# Substitutions in a minibinder against thioredoxin O1

The binder covered a largely helical surface of thioredoxin O1 (mitochondrial-like, from Pentapetalae), where exposed leucine, valine, proline and tryptophan side chains lay alongside lysines and glutamines. It also reached a loop near the target's N terminus. All structures were computed, and every statement about binding was inferred from them rather than measured.

Target sequence: MTDCFTELPTTGSAENVALWSWLITGPSNIVSIESEEQFNTSLRKVQDESLPAIFYFTAVWCGPCRLLSPVIGQLSEKYPHVTTYKVDIDKEGLGNALSKLNIHSVPTLHFFQNGKKTSEVIGADVQRLKDTMEELYK

Starting binder, 80 residues: VMARLRAILDFLREEIYPLMLERGRPRSEDEAVRRVYYYIDVFLEDFSEEELEEGYRDLERRGLRVFARALRELIRDRFQ

Predicted complex (target, then binder):
Amino acid sequence: MTDCFTELPTTGSAENVALWSWLITGPSNIVSIESEEQFNTSLRKVQDESLPAIFYFTAVWCGPCRLLSPVIGQLSEKYPHVTTYKVDIDKEGLGNALSKLNIHSVPTLHFFQNGKKTSEVIGADVQRLKDTMEELYK
Amino acid sequence: VMARLRAILDFLREEIYPLMLERGRPRSEDEAVRRVYYYIDVFLEDFSEEELEEGYRDLERRGLRVFARALRELIRDRFQ
């Protein structure tokens, strides 16, 4: 009987699926971007109204995003005044916006404060994500 | 509250930890503990020291050493 630190657990229960959904979807301050027009309108709103916001660039095929998304959900609940815009880079029509913003990998997060981009996190860096949100949005 | 704490820890162990291992196996138990620490730090913010100590004892009884060690470190960093 050895509890190896790499030991994988047995299959999860139905309760794990429900908890996962709750932790990922979070409260209403996560907005899924469905089009380039919605992306541009959202960005303009953030800039014009000097809003705190996060733009989270992700994709369904992104393995590291599976690790980061639950953390984003949990942290978004802590900062309900900050809207997180979830942008799937594979959505049709986003190519121009992604190119202009120099988005080359996922996950990537752009952090806005007072309507300006003040920071970014590239890659599934849980500690940096947490620290950045505490610094900017506390 | 204990049921919710256990549900969160079970979620992290059953769903998140396997994904962590898929990205690359930790080179040591200490590295595995550090990776788990960052997740439990995010997910267990709203629990009292007493609740976290009960969670630690539950993890110890179940032989879940990596998670138990991570939780012990979290309790120390927050309250001791």

Each step made one substitution in the incumbent, meaning the best design up to that point.

## Step 1: F43H

Phe43, on the binder's second helix, rested against target Pro70, Val71 and Gln74. The prediction for F43H was greatly reduced binding. The variant could not be placed reliably on the target, so its contacts were unknown. Histidine kept a flat ring, but a smaller, more polar one that probably suited the proline and valine poorly.

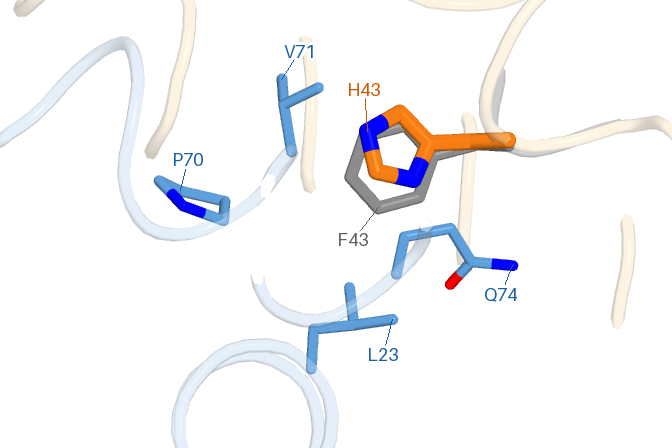
F43H laid onto the incumbent's pose, with the old side chain in gray, the new one in orange, and target Leu23, Pro70, Val71 and Gln74 in blue. In every panel, a dashed line is a polar contact in that particular model; a bond that most other predictions lack is treated as absent in the text.

## Step 2: F43N

F43N put a short amide in place of the same ring beside target Pro70, Val71 and Gln74. For this variant, the computed strength of binding shrank sharply, and Phe43 stayed. Again no trustworthy pose emerged. Asparagine offered little nonpolar surface, and burying its amide would probably have cost hydrogen bonds to water.

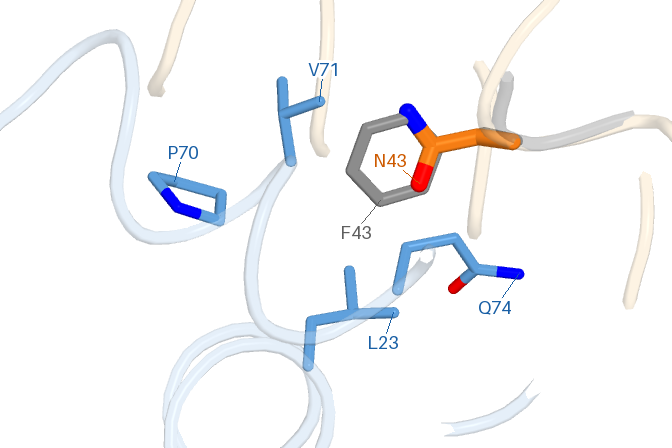
F43N overlaid on the incumbent's pose near target Pro70, Val71 and Gln74.

## Step 3: Y39I

Binder Tyr39, also on helix 2, hydrogen-bonded to the backbone of target Leu67 and touched target Val71 and Val126. With Y39I, the predicted affinity fell, and the tyrosine was retained. The bound arrangement was uncertain, but isoleucine plausibly lacked both the reach to span this site and the hydroxyl to anchor there.

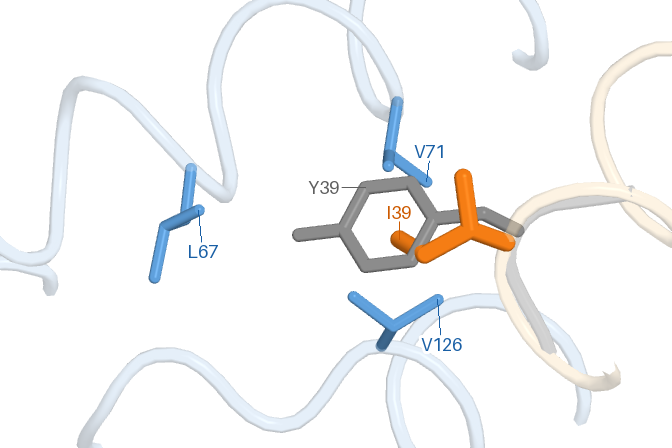
Y39I superimposed on the incumbent's pose, with target Leu67, Val71 and Val126.

## Step 4: Y17H

On helix 1, binder Tyr17 formed a hydrogen bond with the backbone of target Phe5. Y17H was expected to weaken binding severely and was dropped. It gave no dependable complex. Although histidine can form hydrogen bonds, it may have been too short to engage the target's N-terminal loop.

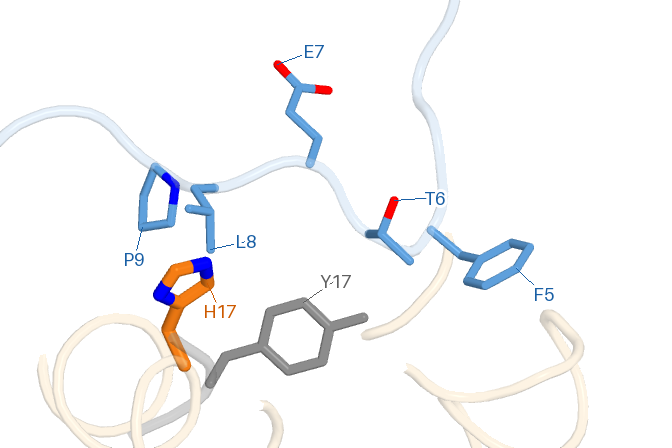
Y17H laid onto the incumbent's pose beside target residues Phe5 through Pro9.

## Step 5: R4W

Arg4, near the start of the binder's first helix, lay against target Trp22. Carrying R4W, the design was predicted to be a much weaker binder than the incumbent. Its position on the target was unresolved. A rigid, bulky indole may not have fitted where the flexible arginine had.

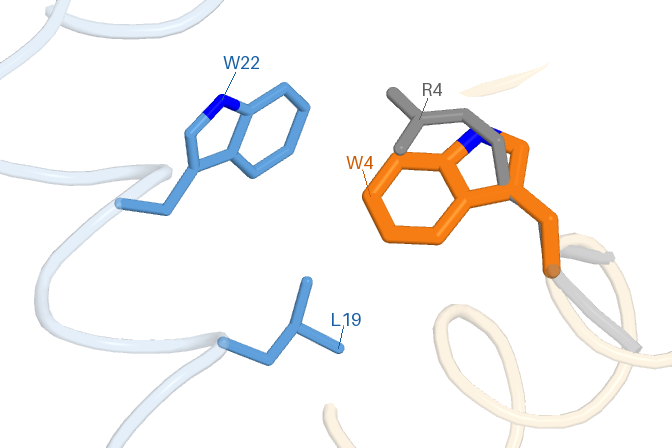
R4W overlaid on the incumbent's pose near target Leu19 and Trp22.

## Step 6: R4K

R4K replaced the same arginine beside target Trp22 while keeping its positive charge. The prediction was essentially unchanged binding, and Arg4 remained. Lys4 made no consistent contact with the target. This suggested that touching Trp22 contributed little, and that tryptophan's trouble had come from its own bulk or from the missing charge.

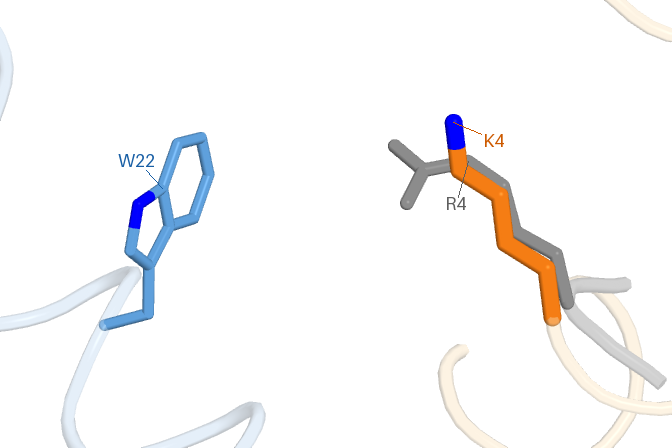
R4K beside target Trp22.

## Step 7: R23Y

Binder Arg23, at the far end of helix 1, touched target Leu67. For the R23Y variant, the modelled strength of binding grew, and it became the incumbent.

Tyr23 lay against target Gly63 and Pro64 and hydrogen-bonded to target Arg66. The binder shifted, and its Ile16 lost contact with target Pro70. Glycine and proline present a shallow surface on which a ring can rest, which may explain the gain. Removing a positive charge near Arg66 could also have helped.

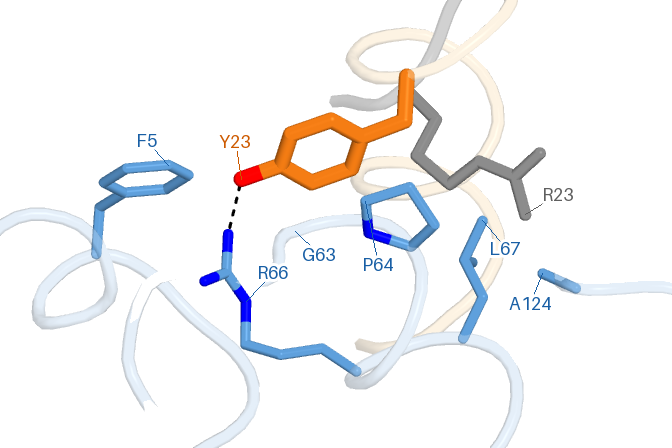
R23Y with target residues including Gly63, Pro64, Arg66 and Leu67.

## Step 8: R13A

Binder Arg13, midway along helix 1, had no lasting contact with the target. With R13A, the predicted affinity rose, and the substitution was carried forward alongside R23Y. Ala13 had no regular partner either, although the pose moved. The contacts did not explain the gain; alanine's strong preference for helices was one possible contribution.

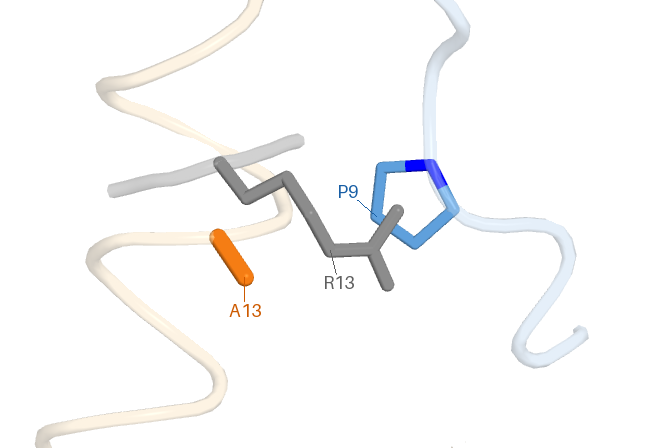
R13A with target Pro9.

## Step 9: F43M

Binder Phe43 still sat against target Pro70, Val71 and Gln74. F43M, which supplied a flexible nonpolar chain, was expected to weaken binding greatly and was not kept. Met43 touched only Gln74, and binder Phe11 lost its contact with target Leu23. Together with the histidine and asparagine results, this suggested that the site needed a broad, rigid shape as well as hydrophobicity.

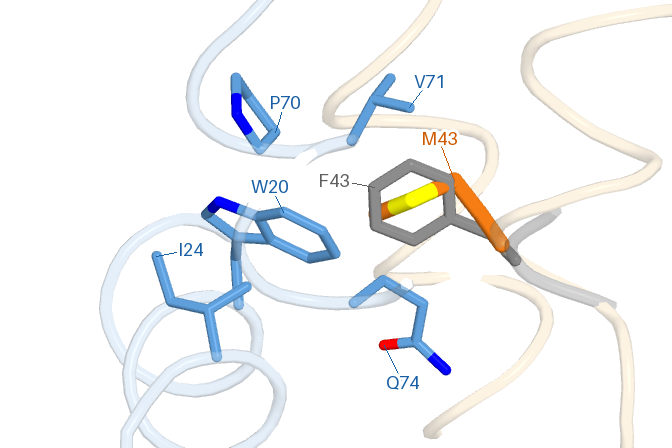
F43M among target Trp20, Ile24, Pro70, Val71 and Gln74.

## Step 10: F11Y

On helix 1, binder Phe11 nestled among target Trp20, Leu23 and Pro70. Carrying F11Y, the design was predicted to bind about as well as the incumbent, which kept its place. The pose changed, and Tyr11 only grazed Pro70. The binder may have moved to accommodate the hydroxyl, but the sparser contacts did not explain why the outcome held.

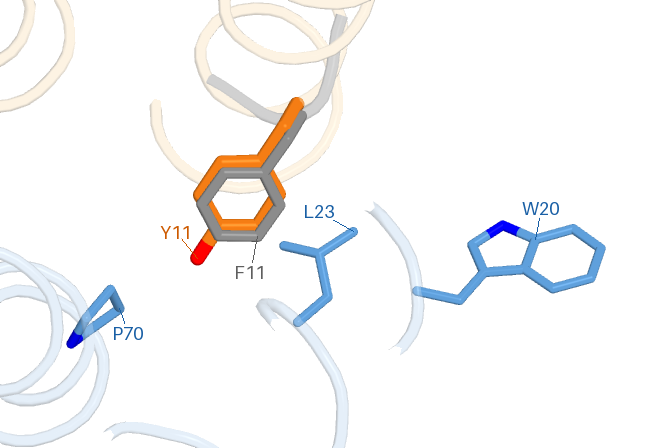
F11Y near target Trp20, Leu23 and Pro70.

## Step 11: Y38E

Binder Tyr38, on helix 2, touched target Val126 and Gln127 and hydrogen-bonded to the latter. The prediction for Y38E was greatly enhanced binding, and it joined R23Y and R13A in the incumbent.

Glu38 still touched both residues, without the hydrogen bond, while binder Asp10 gained a contact with target Trp20. A negative charge may have suited the neighborhood of target Lys130, although no salt bridge from Glu38 appeared. The local contacts alone did not account for so large a gain.

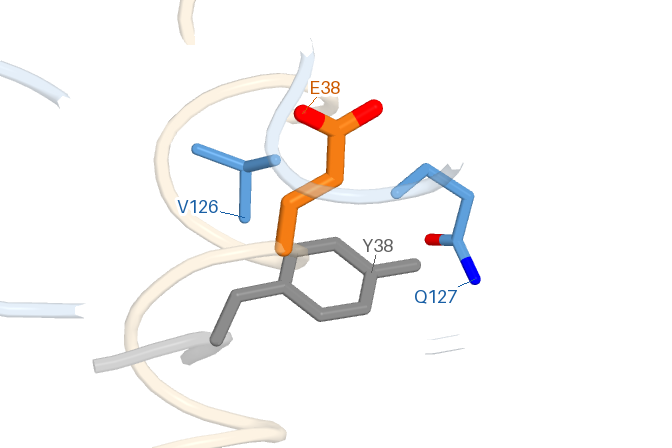
Y38E beside target Val126 and Gln127.

## Step 12: L74Y

Binder Leu74 sat on helix 4, with no stable target contact. For the L74Y variant, the computed strength of binding shrank, and the leucine was kept.

Tyr74 did not engage the target either, but the binder moved. Its Asp10 and Phe11 left target Trp20, and its Glu38 left target Val126. In exchange came a backbone hydrogen bond between Glu38 and target Lys130, and packing of binder Tyr39 against target Leu67. The larger side chain may have disturbed the binder's own fold and thereby its binding face.

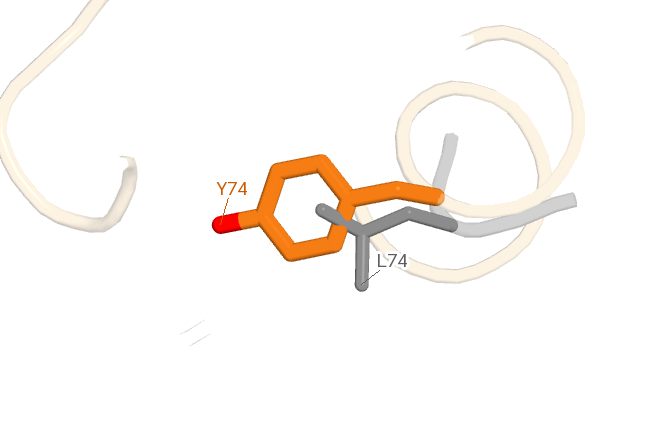
L74Y, with no target residue close enough to be drawn.

## Step 13: F11S

In the incumbent, binder Phe11 contacted target Trp20, Leu23, Ile24 and Pro70. With F11S, the predicted affinity fell steeply, and the variant was set aside.

Ser11 retained only Trp20, which binder Asp10 no longer touched. Binder Ile16 and Phe43 picked up contacts with that tryptophan, and binder Arg25 with target Thr6, but these evidently did not compensate. Since tyrosine had been tolerated, the likely cause was the loss of a large ring at this nonpolar patch.

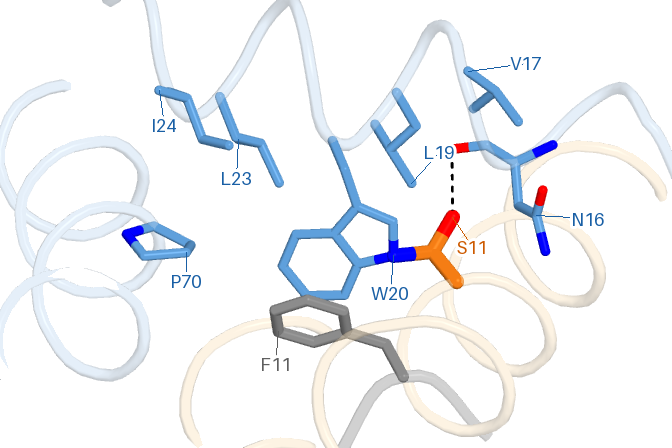
F11S with target residues including Trp20, Leu23, Ile24 and Pro70.

## Step 14: Y17L

By this stage binder Tyr17 leaned against target Phe5 without its earlier hydrogen bond. Y17L was expected to weaken binding greatly, so the incumbent stood. Leu17 found no steady partner, the pose shifted, and binder Asp10 parted from target Trp20. As both leucine and histidine fared badly, holding this loop probably depended on tyrosine's long aromatic side chain.

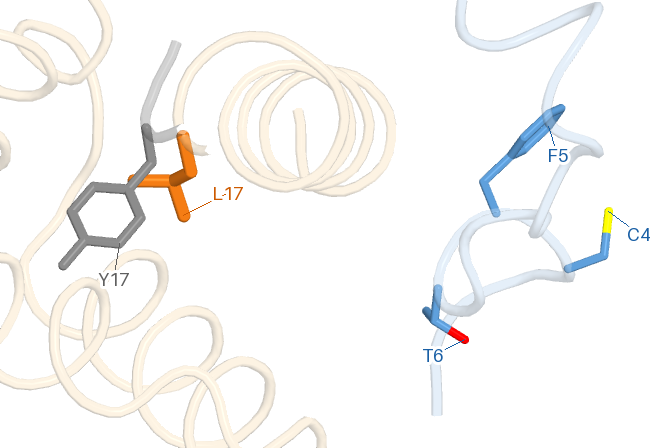
Y17L beside target Cys4, Phe5 and Thr6.

## Step 15: Y23L

Binder Tyr23 covered target Gly63 and Pro64. Carrying Y23L, the design was predicted to be a weaker binder than the incumbent, and tyrosine stayed.

The new leucine touched both residues and also target Leu67, which binder Met20 now reached too. However, the binder moved, separating its Asp10 from target Trp20, its Glu38 from target Val126 and its Val42 from target Lys130. A flat ring seemed to support the interface as a whole better than leucine or the original arginine.

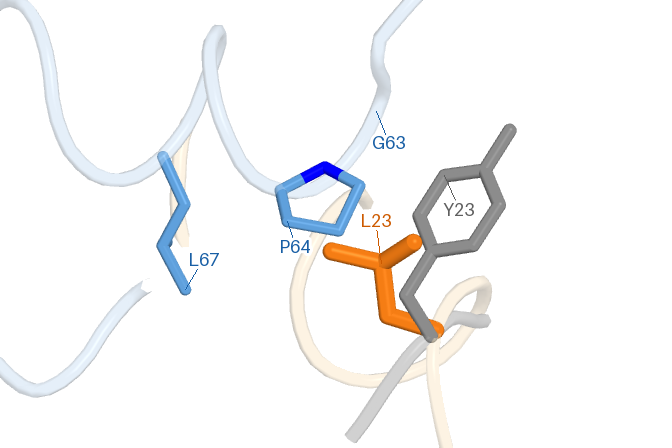
Y23L near target Gly63, Pro64 and Leu67, with the old binder laid onto the new pose.

## Step 16: P18L

Binder Pro18, within helix 1, had no persistent target contact in the incumbent. The prediction for P18L was sharply reduced binding, and the proline was retained. No reliable pose was available to explain this. Proline often bends a helix, and here a bend may have positioned the binder's neighboring Tyr17 and Leu19 against the target.

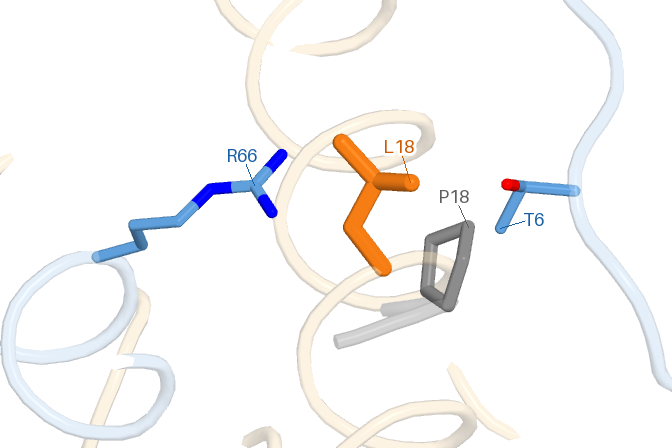
P18L overlaid on the incumbent's pose, with target Thr6 and Arg66.

## The design with R13A, R23Y and Y38E

The best design overall was the incumbent from step 11. It was predicted to bind far better than the starting design, and its interface was modelled with confidence.

Final sequence: VMARLRAILDFLAEEIYPLMLEYGRPRSEDEAVRRVYEYIDVFLEDFSEEELEEGYRDLERRGLRVFARALRELIRDRFQ

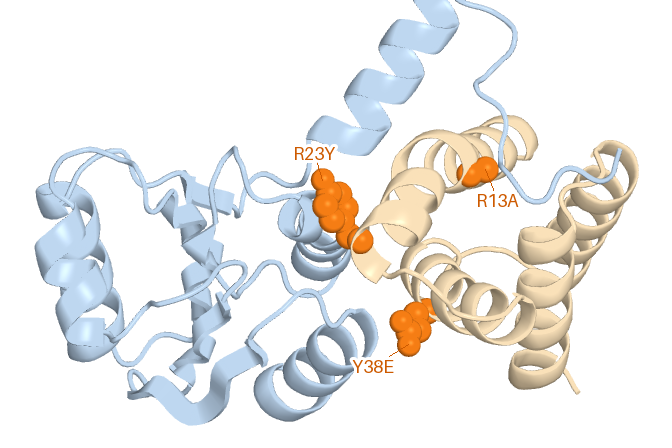
The whole final complex, with the target in pale blue, the binder in pale orange, and the side chains from R13A, R23Y and Y38E as orange spheres.

## What the target wanted from a binder

The predictions favored aromatic side chains on the target's nonpolar patches. At the center, binder Phe43 covered target Pro70, Val71 and Gln74, while binder Tyr39 hydrogen-bonded to the backbone of target Leu67. Along helix 1, they favored phenylalanine or tyrosine at position 11, tyrosine at 17 against target Phe5, and tyrosine at 23 over target Gly63 and Pro64.

Beside target Val126 and Gln127, glutamate was much preferred to tyrosine at binder position 38. Nearby, binder Asp41 and Glu45 formed salt bridges with target Lys130 and Lys78, respectively, and binder Val42 sat against target Val71 and Leu75, although these positions were never varied. Away from direct contact, the predictions favored Ala13, Pro18 and Leu74 in the binder.

The changes to avoid were replacing the rings at binder positions 11, 17, 23, 39 and 43 with smaller or nonaromatic side chains, adding bulky rings at 4 or 74, and exchanging the helix 1 proline for leucine.